Mutations in an antibody Fv modelled against a Rhodoluna VapC toxin

The target is a VapC family toxin of a type II toxin-antitoxin system from Rhodoluna.

Target (residues written without a prefix): MARLVIDTSVLISIARQQIDIEKVVSPSDDLLLPTVVIAEFLTGIELMKSAKSKIRQIQFLTHFKALAEVLEFTESEARAFAVLEASAVRAGTPMSEFDLVIAAHATVESALLLTSDKKSRFAELPGVIARVV

Starting Fv (heavy chain H: and light chain L:, each numbered sequentially): VH: DVQLQESGPSLVKPSQTLSLTCSVTGDFRILLMLSWIRKFPGNRLEYMGYVFLFKVIVYNPSLKSRISITRDTSKNQYYLDLNSVTTEDTATYYCANTYEGYWGQGTLVTVSA VL: DIVLTQSPATLSVTPGNSVSLSCRASQSVDIFLHWYQQKSHESPRLLIKYASILESGIPSRFSGSGSGTDFTLSINSVETEDFGMYFCQQSDGTSYTFGGGTKLEIK

The predicted pose of the binder on its target:
Amino acid sequence: MARLVIDTSVLISIARQQIDIEKVVSPSDDLLLPTVVIAEFLTGIELMKSAKSKIRQIQFLTHFKALAEVLEFTESEARAFAVLEASAVRAGTPMSEFDLVIAAHATVESALLLTSDKKSRFAELPGVIARVV
Amino acid sequence: DVQLQESGPSLVKPSQTLSLTCSVTGDFRILLMLSWIRKFPGNRLEYMGYVFLFKVIVYNPSLKSRISITRDTSKNQYYLDLNSVTTEDTATYYCANTYEGYWGQGTLVTVSA
Amino acid sequence: DIVLTQSPATLSVTPGNSVSLSCRASQSVDIFLHWYQQKSHESPRLLIKYASILESGIPSRFSGSGSGTDFTLSINSVETEDFGMYFCQQSDGTSYTFGGGTKLEIK
Repeated sequence: MARLVIDTSVLISIARQQIDIEKVVSPSDDLLLPTVVIAEFLTGIELMKSAKSKIRQIQFLTHFKALAEVLEFTESEARAFAVLEASAVRAGTPMSEFDLVIAAHATVESALLLTSDKKSRFAELPGVIARVV
Repeated sequence: DVQLQESGPSLVKPSQTLSLTCSVTGDFRILLMLSWIRKFPGNRLEYMGYVFLFKVIVYNPSLKSRISITRDTSKNQYYLDLNSVTTEDTATYYCANTYEGYWGQGTLVTVSA
Repeated sequence: DIVLTQSPATLSVTPGNSVSLSCRASQSVDIFLHWYQQKSHESPRLLIKYASILESGIPSRFSGSGSGTDFTLSINSVETEDFGMYFCQQSDGTSYTFGGGTKLEIK
């Protein structure tokens, strides 16, 4: 049984049926969905041209939220974010703020961070354990 | 295109467990959703439950104590178990992906002594 | 659970005439309401998705309208192959239900 934080790349890949997440996640695992990931996913929906495609993706997100635990950004995450951002700044390798929020969730939850971005630098952050799927 | 096919016994005795298999074949094999739906002799449809990805999201409350829906990802199959059946469970059973509108042909299961 | 009430239970019509079938939800289902046709000994056939979006291969004489709690399936100039059962189904949230059905039969 594991706690798994997913990033936006994983959520999009599942929605597009491009990865078999069942090879990484078991029914006993906890999927954790940061609200910033929801925000990025909804932005993608707003940019779609097809009404049918938008509606399908909204329905997907509704089902995924029923499957996962939605994570809100609290003071705990803010404290973790500050440590992670400072580390990235000192290393001269700044990361996007949305990625740092996702990483902060992973550290607060002691969760494995799942990404489908092979170029991601999550694992360079202190205390972050990431897996590329 | 995805094809869905139900299989299992056509006759089950009261108090036994009804077990059905839905096999998924075709061009796309990663389904987001698989549902079990049944049609009673009076032409009434009942949504029994469904799997989204790897987890059952909902069982119909009237069946919740008797129903189990599972998946075998290696075989690309979904299973329905309905425990303690009675003659009231006589119906045509369908597996379906209602996101995309794919339905199996249905299998009639009769519950009788 | 969201209850879908279809009316009328039976609708008799002469081919060539137009009909409307009603589906009322016990609470708002937004646009997440779908219409199916089922003929004897066949699997249900999806006609309309998301209240008003006609599925590919479905004749244009079928149309859907509504949102929230009140939905209508319209068949303009009914043809003999249109007779059978019609069901609404809601997919709002995660709990899915069917209406009780409307039988469309020849007058």

All structures and outcomes described here are model predictions, and none has been checked by experiment.

The first step combines L:Ile31Val in CDR-L1 with L:Ser91Glu in CDR-L3. L:Ile31 rests against Ile55, and L:Ser91 hydrogen-bonds to Gln59. The calculation strongly disfavors the pair, so the starting design remains the incumbent. No reliable binding mode emerges. A larger, charged side chain may fit poorly beside Gln59, but the two effects cannot be separated.

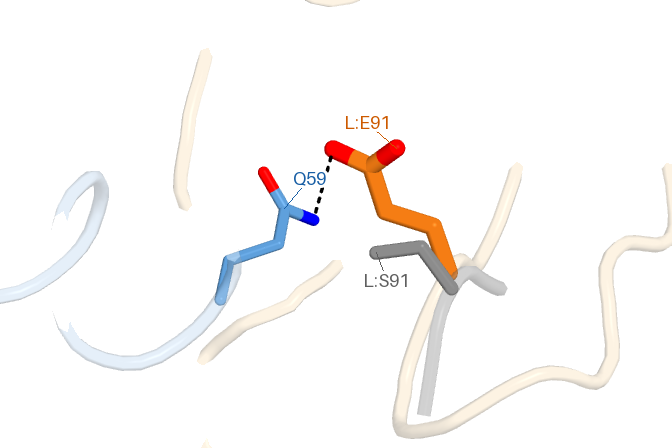
L:Ser91Glu beside Gln59, with the old side chain in gray, the new one in orange and target residues in blue. Dashes in these pictures mark polar contacts in a single prediction; some don't hold up in repeat predictions, and the text doesn't count them.

Next come H:Ile30Arg in CDR-H1 and H:Leu53Phe in CDR-H2. H:Ile30 contacts Asp20 and hydrogen-bonds through its backbone to Gln17, while H:Leu53 lies against Ile14, Phe64 and Leu67. This variant is much less likely to bind, by the model, and is dropped. Its placement is also uncertain, and either larger residue could be crowding the interface.

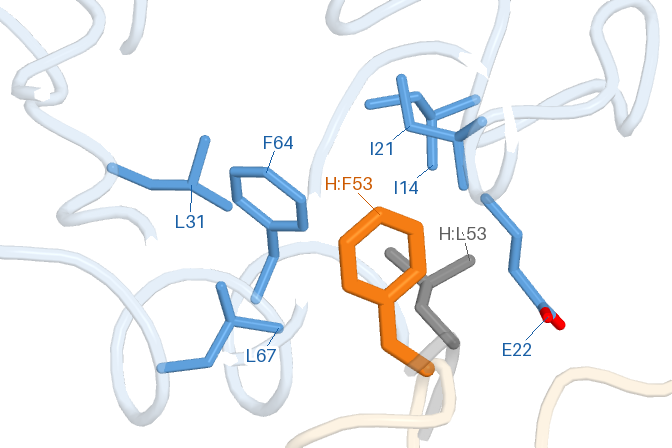
H:Leu53Phe with Ile14, Ile21, Glu22, Leu31, Phe64 and Leu67.

L:Ser91Thr returns to the serine that bonds to Gln59. The mutation is expected to reduce affinity, and serine stays. Threonine keeps the hydrogen bond and adds another through its backbone, so the contacts do not explain the decline.

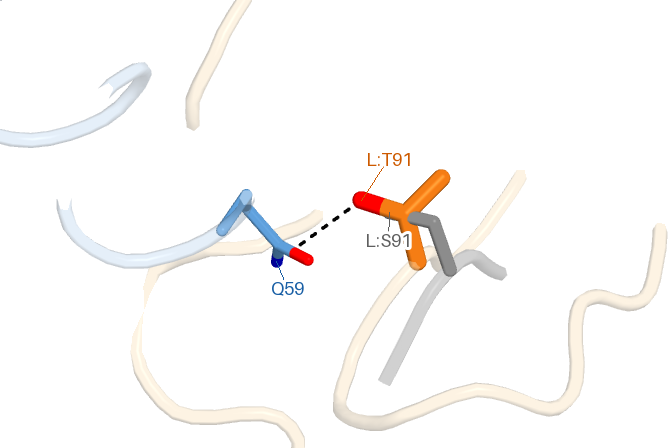
L:Ser91Thr beside Gln59.

In CDR-H3, H:Tyr99Arg replaces a ring that touches Gln59, Phe60 and His63 and hydrogen-bonds to His63 and the Gln59 backbone. Arginine is strongly disfavored by the calculation and is discarded. The model cannot settle on a complex, perhaps because this stretch of target helix suits a broad aromatic face better than a flexible cation near Arg56.

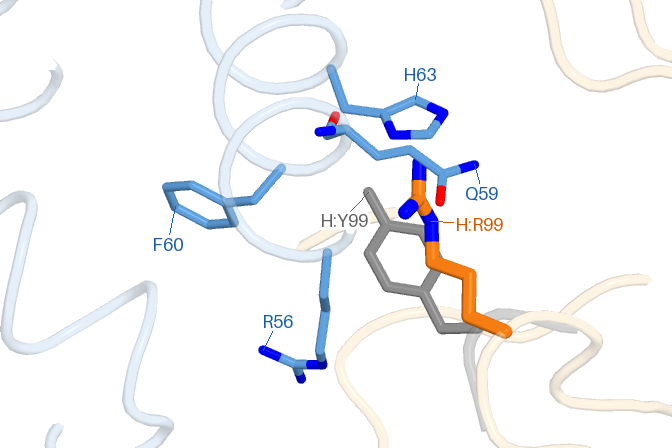
H:Tyr99Arg, superimposed on the earlier design's pose, with Arg56, Gln59, Phe60 and His63.

H:Val56Leu alters a CDR-H2 residue that has no persistent contact with the target. It is expected to enhance affinity greatly, and the variant becomes the incumbent. Leucine reaches His63, Ala66 and Leu67, and neighboring H:Lys55 gains contact with Leu31 and hydrogen bonds to the backbones of Pro27 and Asp29. Although a few packing contacts lapse elsewhere, the longer side chain probably fills a gap against the helix and seats the loop better.

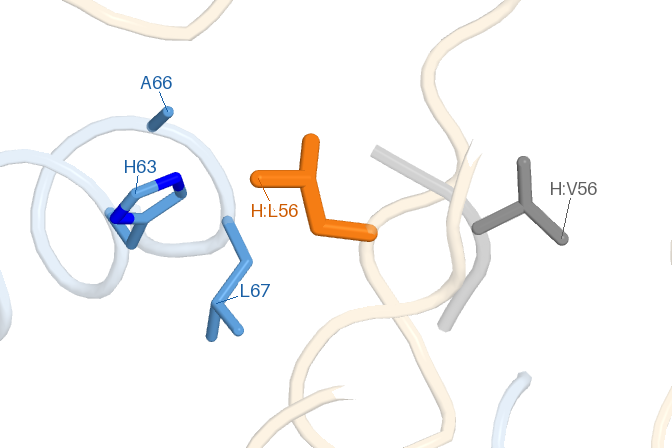
H:Val56Leu with His63, Ala66 and Leu67.

H:Leu56Ser then places a small polar residue where leucine meets His63, Ala66 and Leu67. By the model, binding becomes far less likely, and leucine is retained. Serine touches only Leu67, and H:Met33 and H:Tyr50 lose hold of His63, suggesting that nonpolar bulk here also supports nearby contacts.

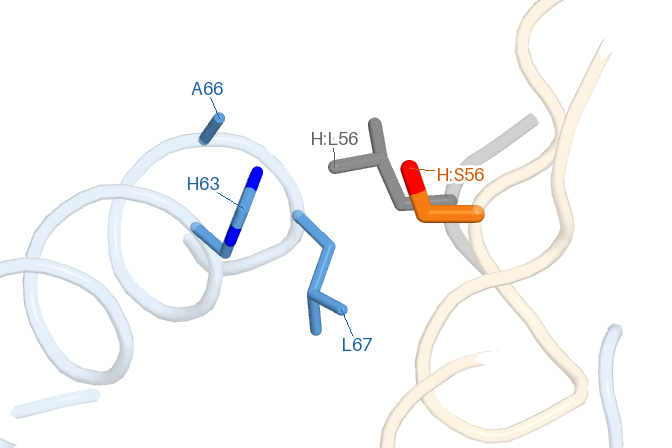
H:Leu56Ser with His63, Ala66 and Leu67.

The next step, H:Tyr50His, concerns a CDR-H2 ring that both presses on His63 and hydrogen-bonds to it. A large reduction in affinity is expected, so the incumbent stands. Histidine makes no lasting target contact, and the light chain loses contacts with Ile55, Gln59 and His63. The shorter side chain apparently cannot span the distance that tyrosine does.

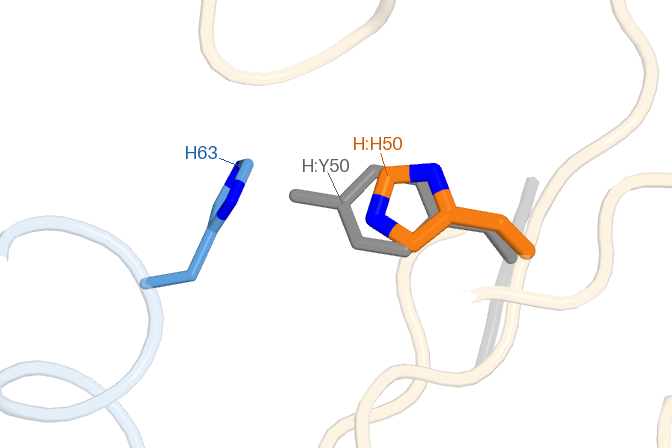
H:Tyr50His beside His63.

H:Met33His in CDR-H1 is paired with H:Leu56Met. H:Met33 contacts His63, and H:Leu56 covers His63, Ala66 and Leu67. The combination is heavily disfavored by the calculation and is set aside. The new methionine keeps leucine's partners, whereas H:His33 makes no stable contact and H:Tyr99 loses His63. This casts suspicion on position 33, though neither mutation is examined alone.

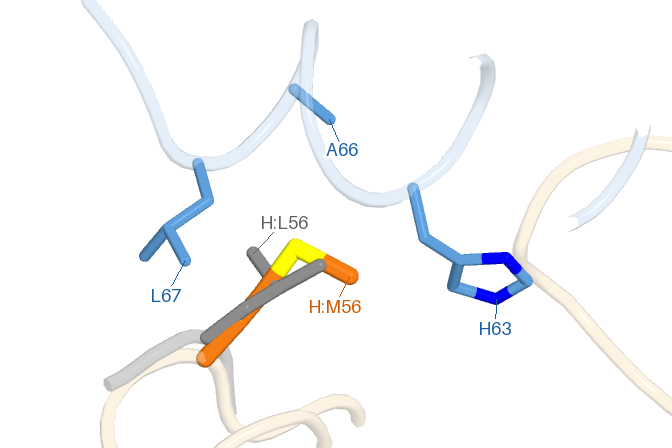
H:Leu56Met with His63, Ala66 and Leu67.

Another step joins H:Lys55Gly to H:Tyr99Trp. The lysine bonds to the backbones of Pro27 and Asp29 and lies along Leu31 and Leu67, while the tyrosine packs and hydrogen-bonds at Gln59 and His63. Together they make binding much less likely, by the model, and the variant is rejected. Tryptophan spreads over Arg56, Gln59, Phe60 and His63, but glycine only grazes Glu22, and H:Leu53 leaves Ile14 and Phe64. CDR-H2 may have shifted without its lysine anchor.

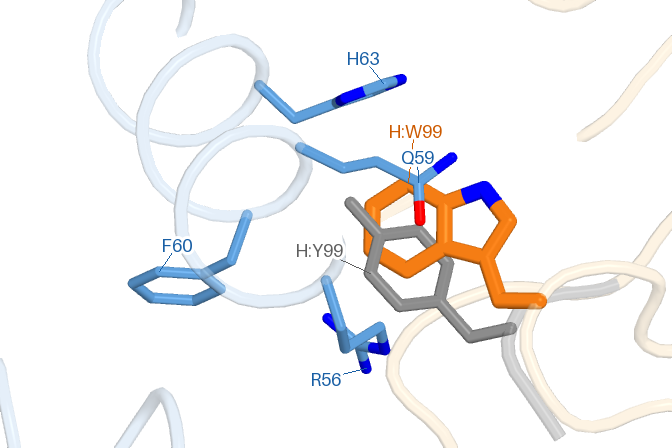
H:Tyr99Trp with Arg56, Gln59, Phe60 and His63.

In CDR-L3, L:Thr94Val accompanies L:Tyr96Lys. The threonine only brushes His63 and Ala66, whereas the tyrosine hydrogen-bonds to Gln59 and His63 and rests on the latter. Expected affinity is essentially unchanged, and the incumbent is kept. Valine remains peripheral, and lysine retains only the bond to His63. H:Tyr99 trades its His63 contacts for Arg56, and H:Glu100 gains a bond to Gln17, so gains may offset losses.

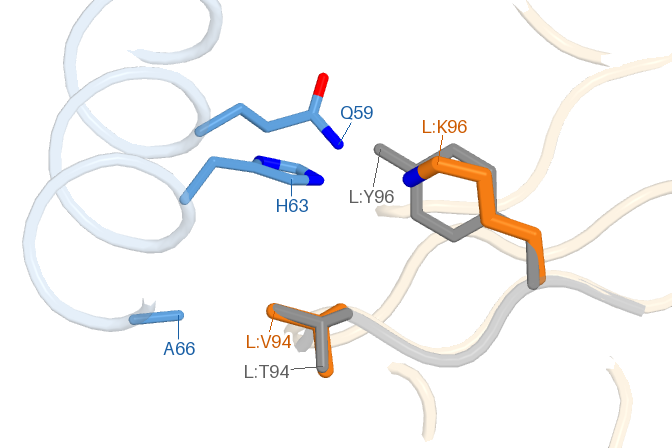
L:Tyr96Lys and L:Thr94Val with Gln59, His63 and Ala66.

H:Tyr99Trp is now made alone, again replacing the tyrosine that engages Gln59 and His63. The calculation favors it, and it is carried forward in a new incumbent. The indole covers Arg56, Gln59, Phe60 and His63, and its wider surface seems to outweigh the lost hydrogen bonds. This result points to H:Lys55Gly as the liability in the earlier pairing.

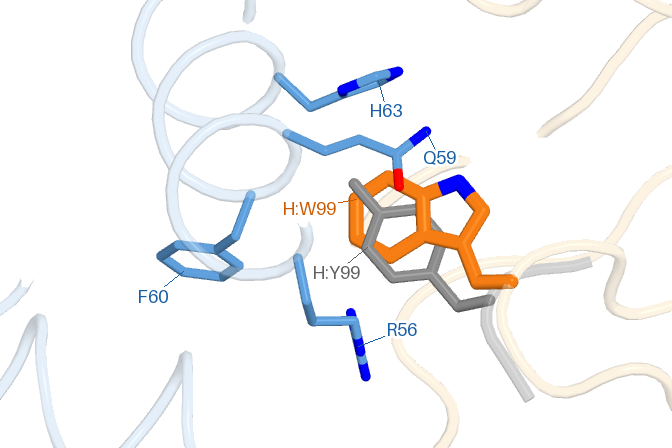
H:Tyr99Trp as a single mutation, with Arg56, Gln59, Phe60 and His63.

H:Leu32Gln and H:Trp99Val follow together. The CDR-H1 leucine contacts Gln17 and Phe60, and the tryptophan lies along the helix from Arg56 to His63. The pair is expected to reduce affinity sharply and is not adopted. Glutamine keeps Phe60 and bonds to the Ile14 backbone, but valine scarcely reaches Gln59. Loss of the aromatic surface is a plausible cause, although glutamine may contribute.

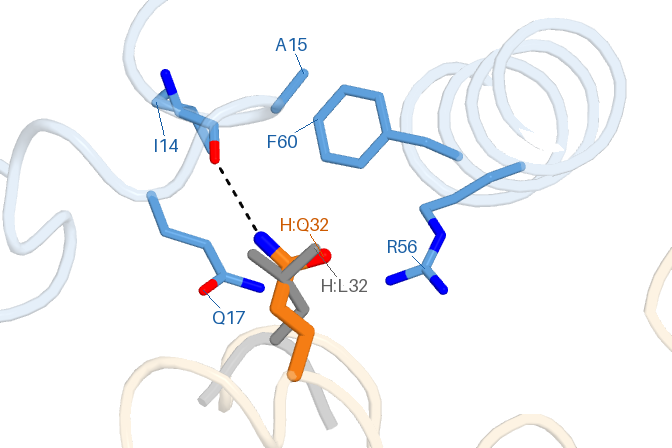
H:Leu32Gln with Ile14, Ala15, Gln17, Arg56 and Phe60.

H:Phe52Leu changes the CDR-H2 residue set among Phe60, His63, Phe64 and Leu67. The model rates this variant far less likely to bind, leaving the incumbent in place. Leucine retains only His63, and hydrogen bonds from H:Ile30 and H:Tyr50 disappear. It is probably too small to fill this largely aromatic site.

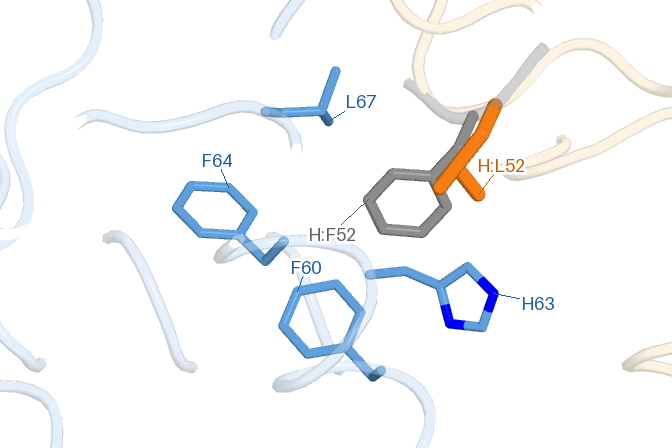
H:Phe52Leu with Phe60, His63, Phe64 and Leu67.

In CDR-L2, L:Ile53Asn replaces a side chain that leans on Lys52. The calculation is about indifferent, and isoleucine is kept. Asparagine makes only glancing contact with Lys52, which suggests that the original packing contributes little.

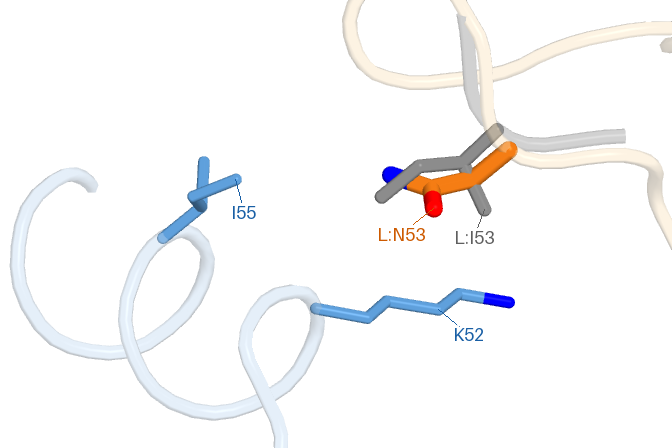
L:Ile53Asn with Lys52 and Ile55.

H:Phe52Met revisits the ring that contacts Phe60, His63, Phe64 and Leu67. Methionine is expected to reduce affinity substantially, so phenylalanine stays. The new side chain reaches Phe60 and His63 but misses Phe64 and Leu67. Taken with the leucine result, this implies that the ring's shape matters beyond its hydrophobicity.

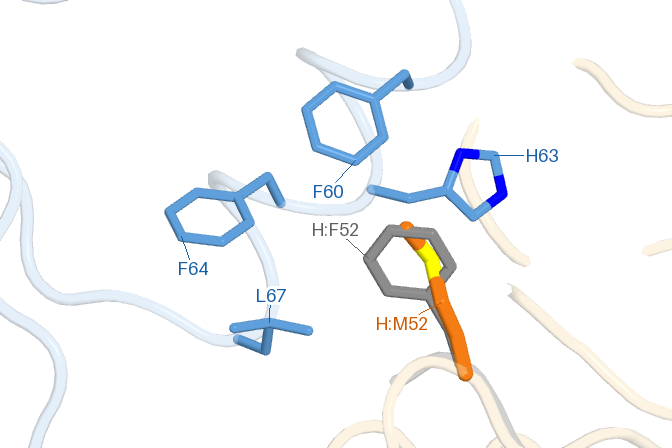
H:Phe52Met with Phe60, His63, Phe64 and Leu67.

H:Glu100Arg reverses the charge of a CDR-H3 residue that forms a salt bridge with Arg56. It is strongly disfavored by the calculation and is abandoned. The new arginine hydrogen-bonds to Gln17, which evidently does not make up for the lost ion pair and the likely repulsion from Arg56.

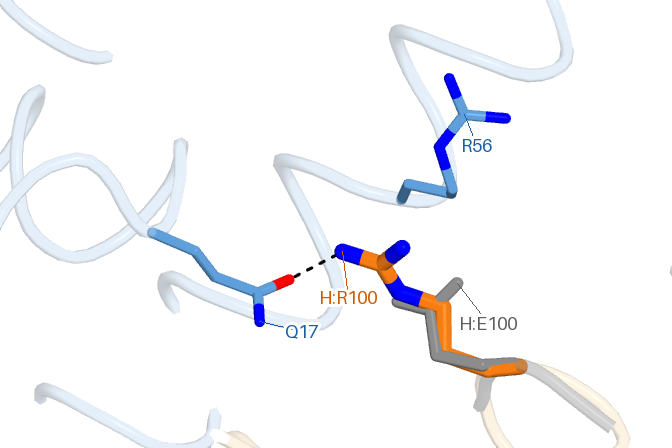
H:Glu100Arg with Gln17 and Arg56.

L:Ile53Phe is combined with L:Thr94Leu. In the incumbent, L:Ile53 touches Lys52 and L:Thr94 touches His63. The pair is expected to enhance affinity and is accepted. Phenylalanine extends across Ala51, Lys52 and Ile55, while leucine contacts Ala66 as well as His63. Each plausibly buries more of the target's helical surface, but their separate shares are unknown.

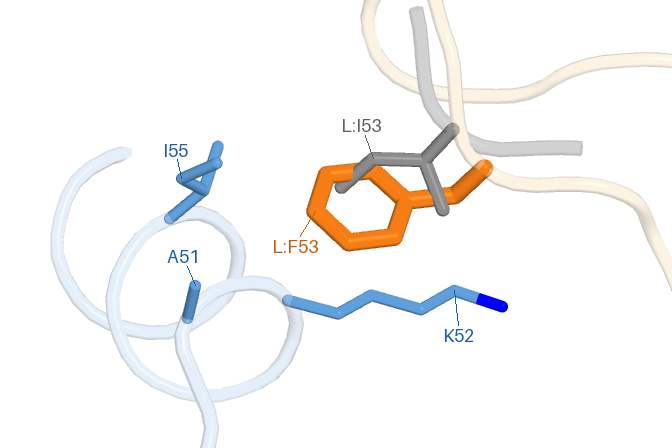
L:Ile53Phe with Ala51, Lys52 and Ile55.

This last incumbent is the best design overall, carrying H:Val56Leu, H:Tyr99Trp, L:Ile53Phe and L:Thr94Leu. The model places it on the target with confidence and rates it far more likely to bind than the starting Fv.

Final Fv: VH: DVQLQESGPSLVKPSQTLSLTCSVTGDFRILLMLSWIRKFPGNRLEYMGYVFLFKLIVYNPSLKSRISITRDTSKNQYYLDLNSVTTEDTATYYCANTWEGYWGQGTLVTVSA VL: DIVLTQSPATLSVTPGNSVSLSCRASQSVDIFLHWYQQKSHESPRLLIKYASFLESGIPSRFSGSGSGTDFTLSINSVETEDFGMYFCQQSDGLSYTFGGGTKLEIK

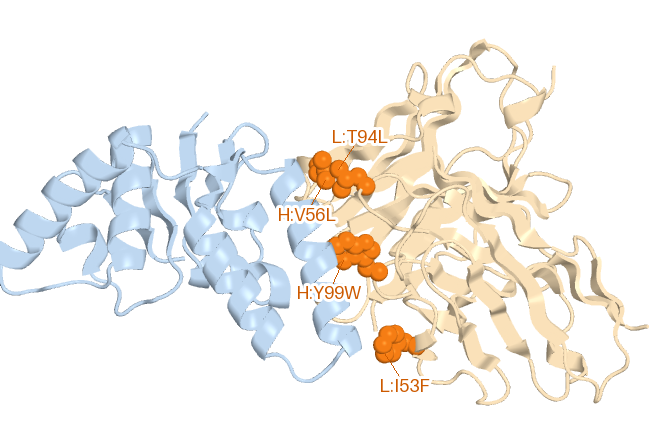
The final complex, with the target in pale blue, the binder in pale orange and side chains that differ from the start as orange spheres.

The predictions favor a binder that covers the helical surface from Ala51 to Leu67 with well-fitted aromatic and nonpolar side chains, especially around His63. They call for phenylalanine at H:52 against Phe60, His63, Phe64 and Leu67, leucine at H:56 reaching Ala66 and Leu67, and a large aromatic residue at H:99, where tryptophan surpasses tyrosine. Larger hydrophobic residues at L:53 and L:94 are favored as a pair.

The polar contacts the model prefers are those of tyrosine at H:50 with His63, glutamate at H:100 with Arg56, serine at L:91 with Gln59 and, by inference, lysine at H:55 with the backbone of the Pro27 to Asp29 loop. The calculations argue against trimming H:50, H:52 or H:56, putting arginine at H:99 or H:100, removing the H:55 side chain, or enlarging L:91. An added hydrogen bond is not in itself a sign of better predicted affinity, particularly when it comes at the cost of packing or a salt bridge.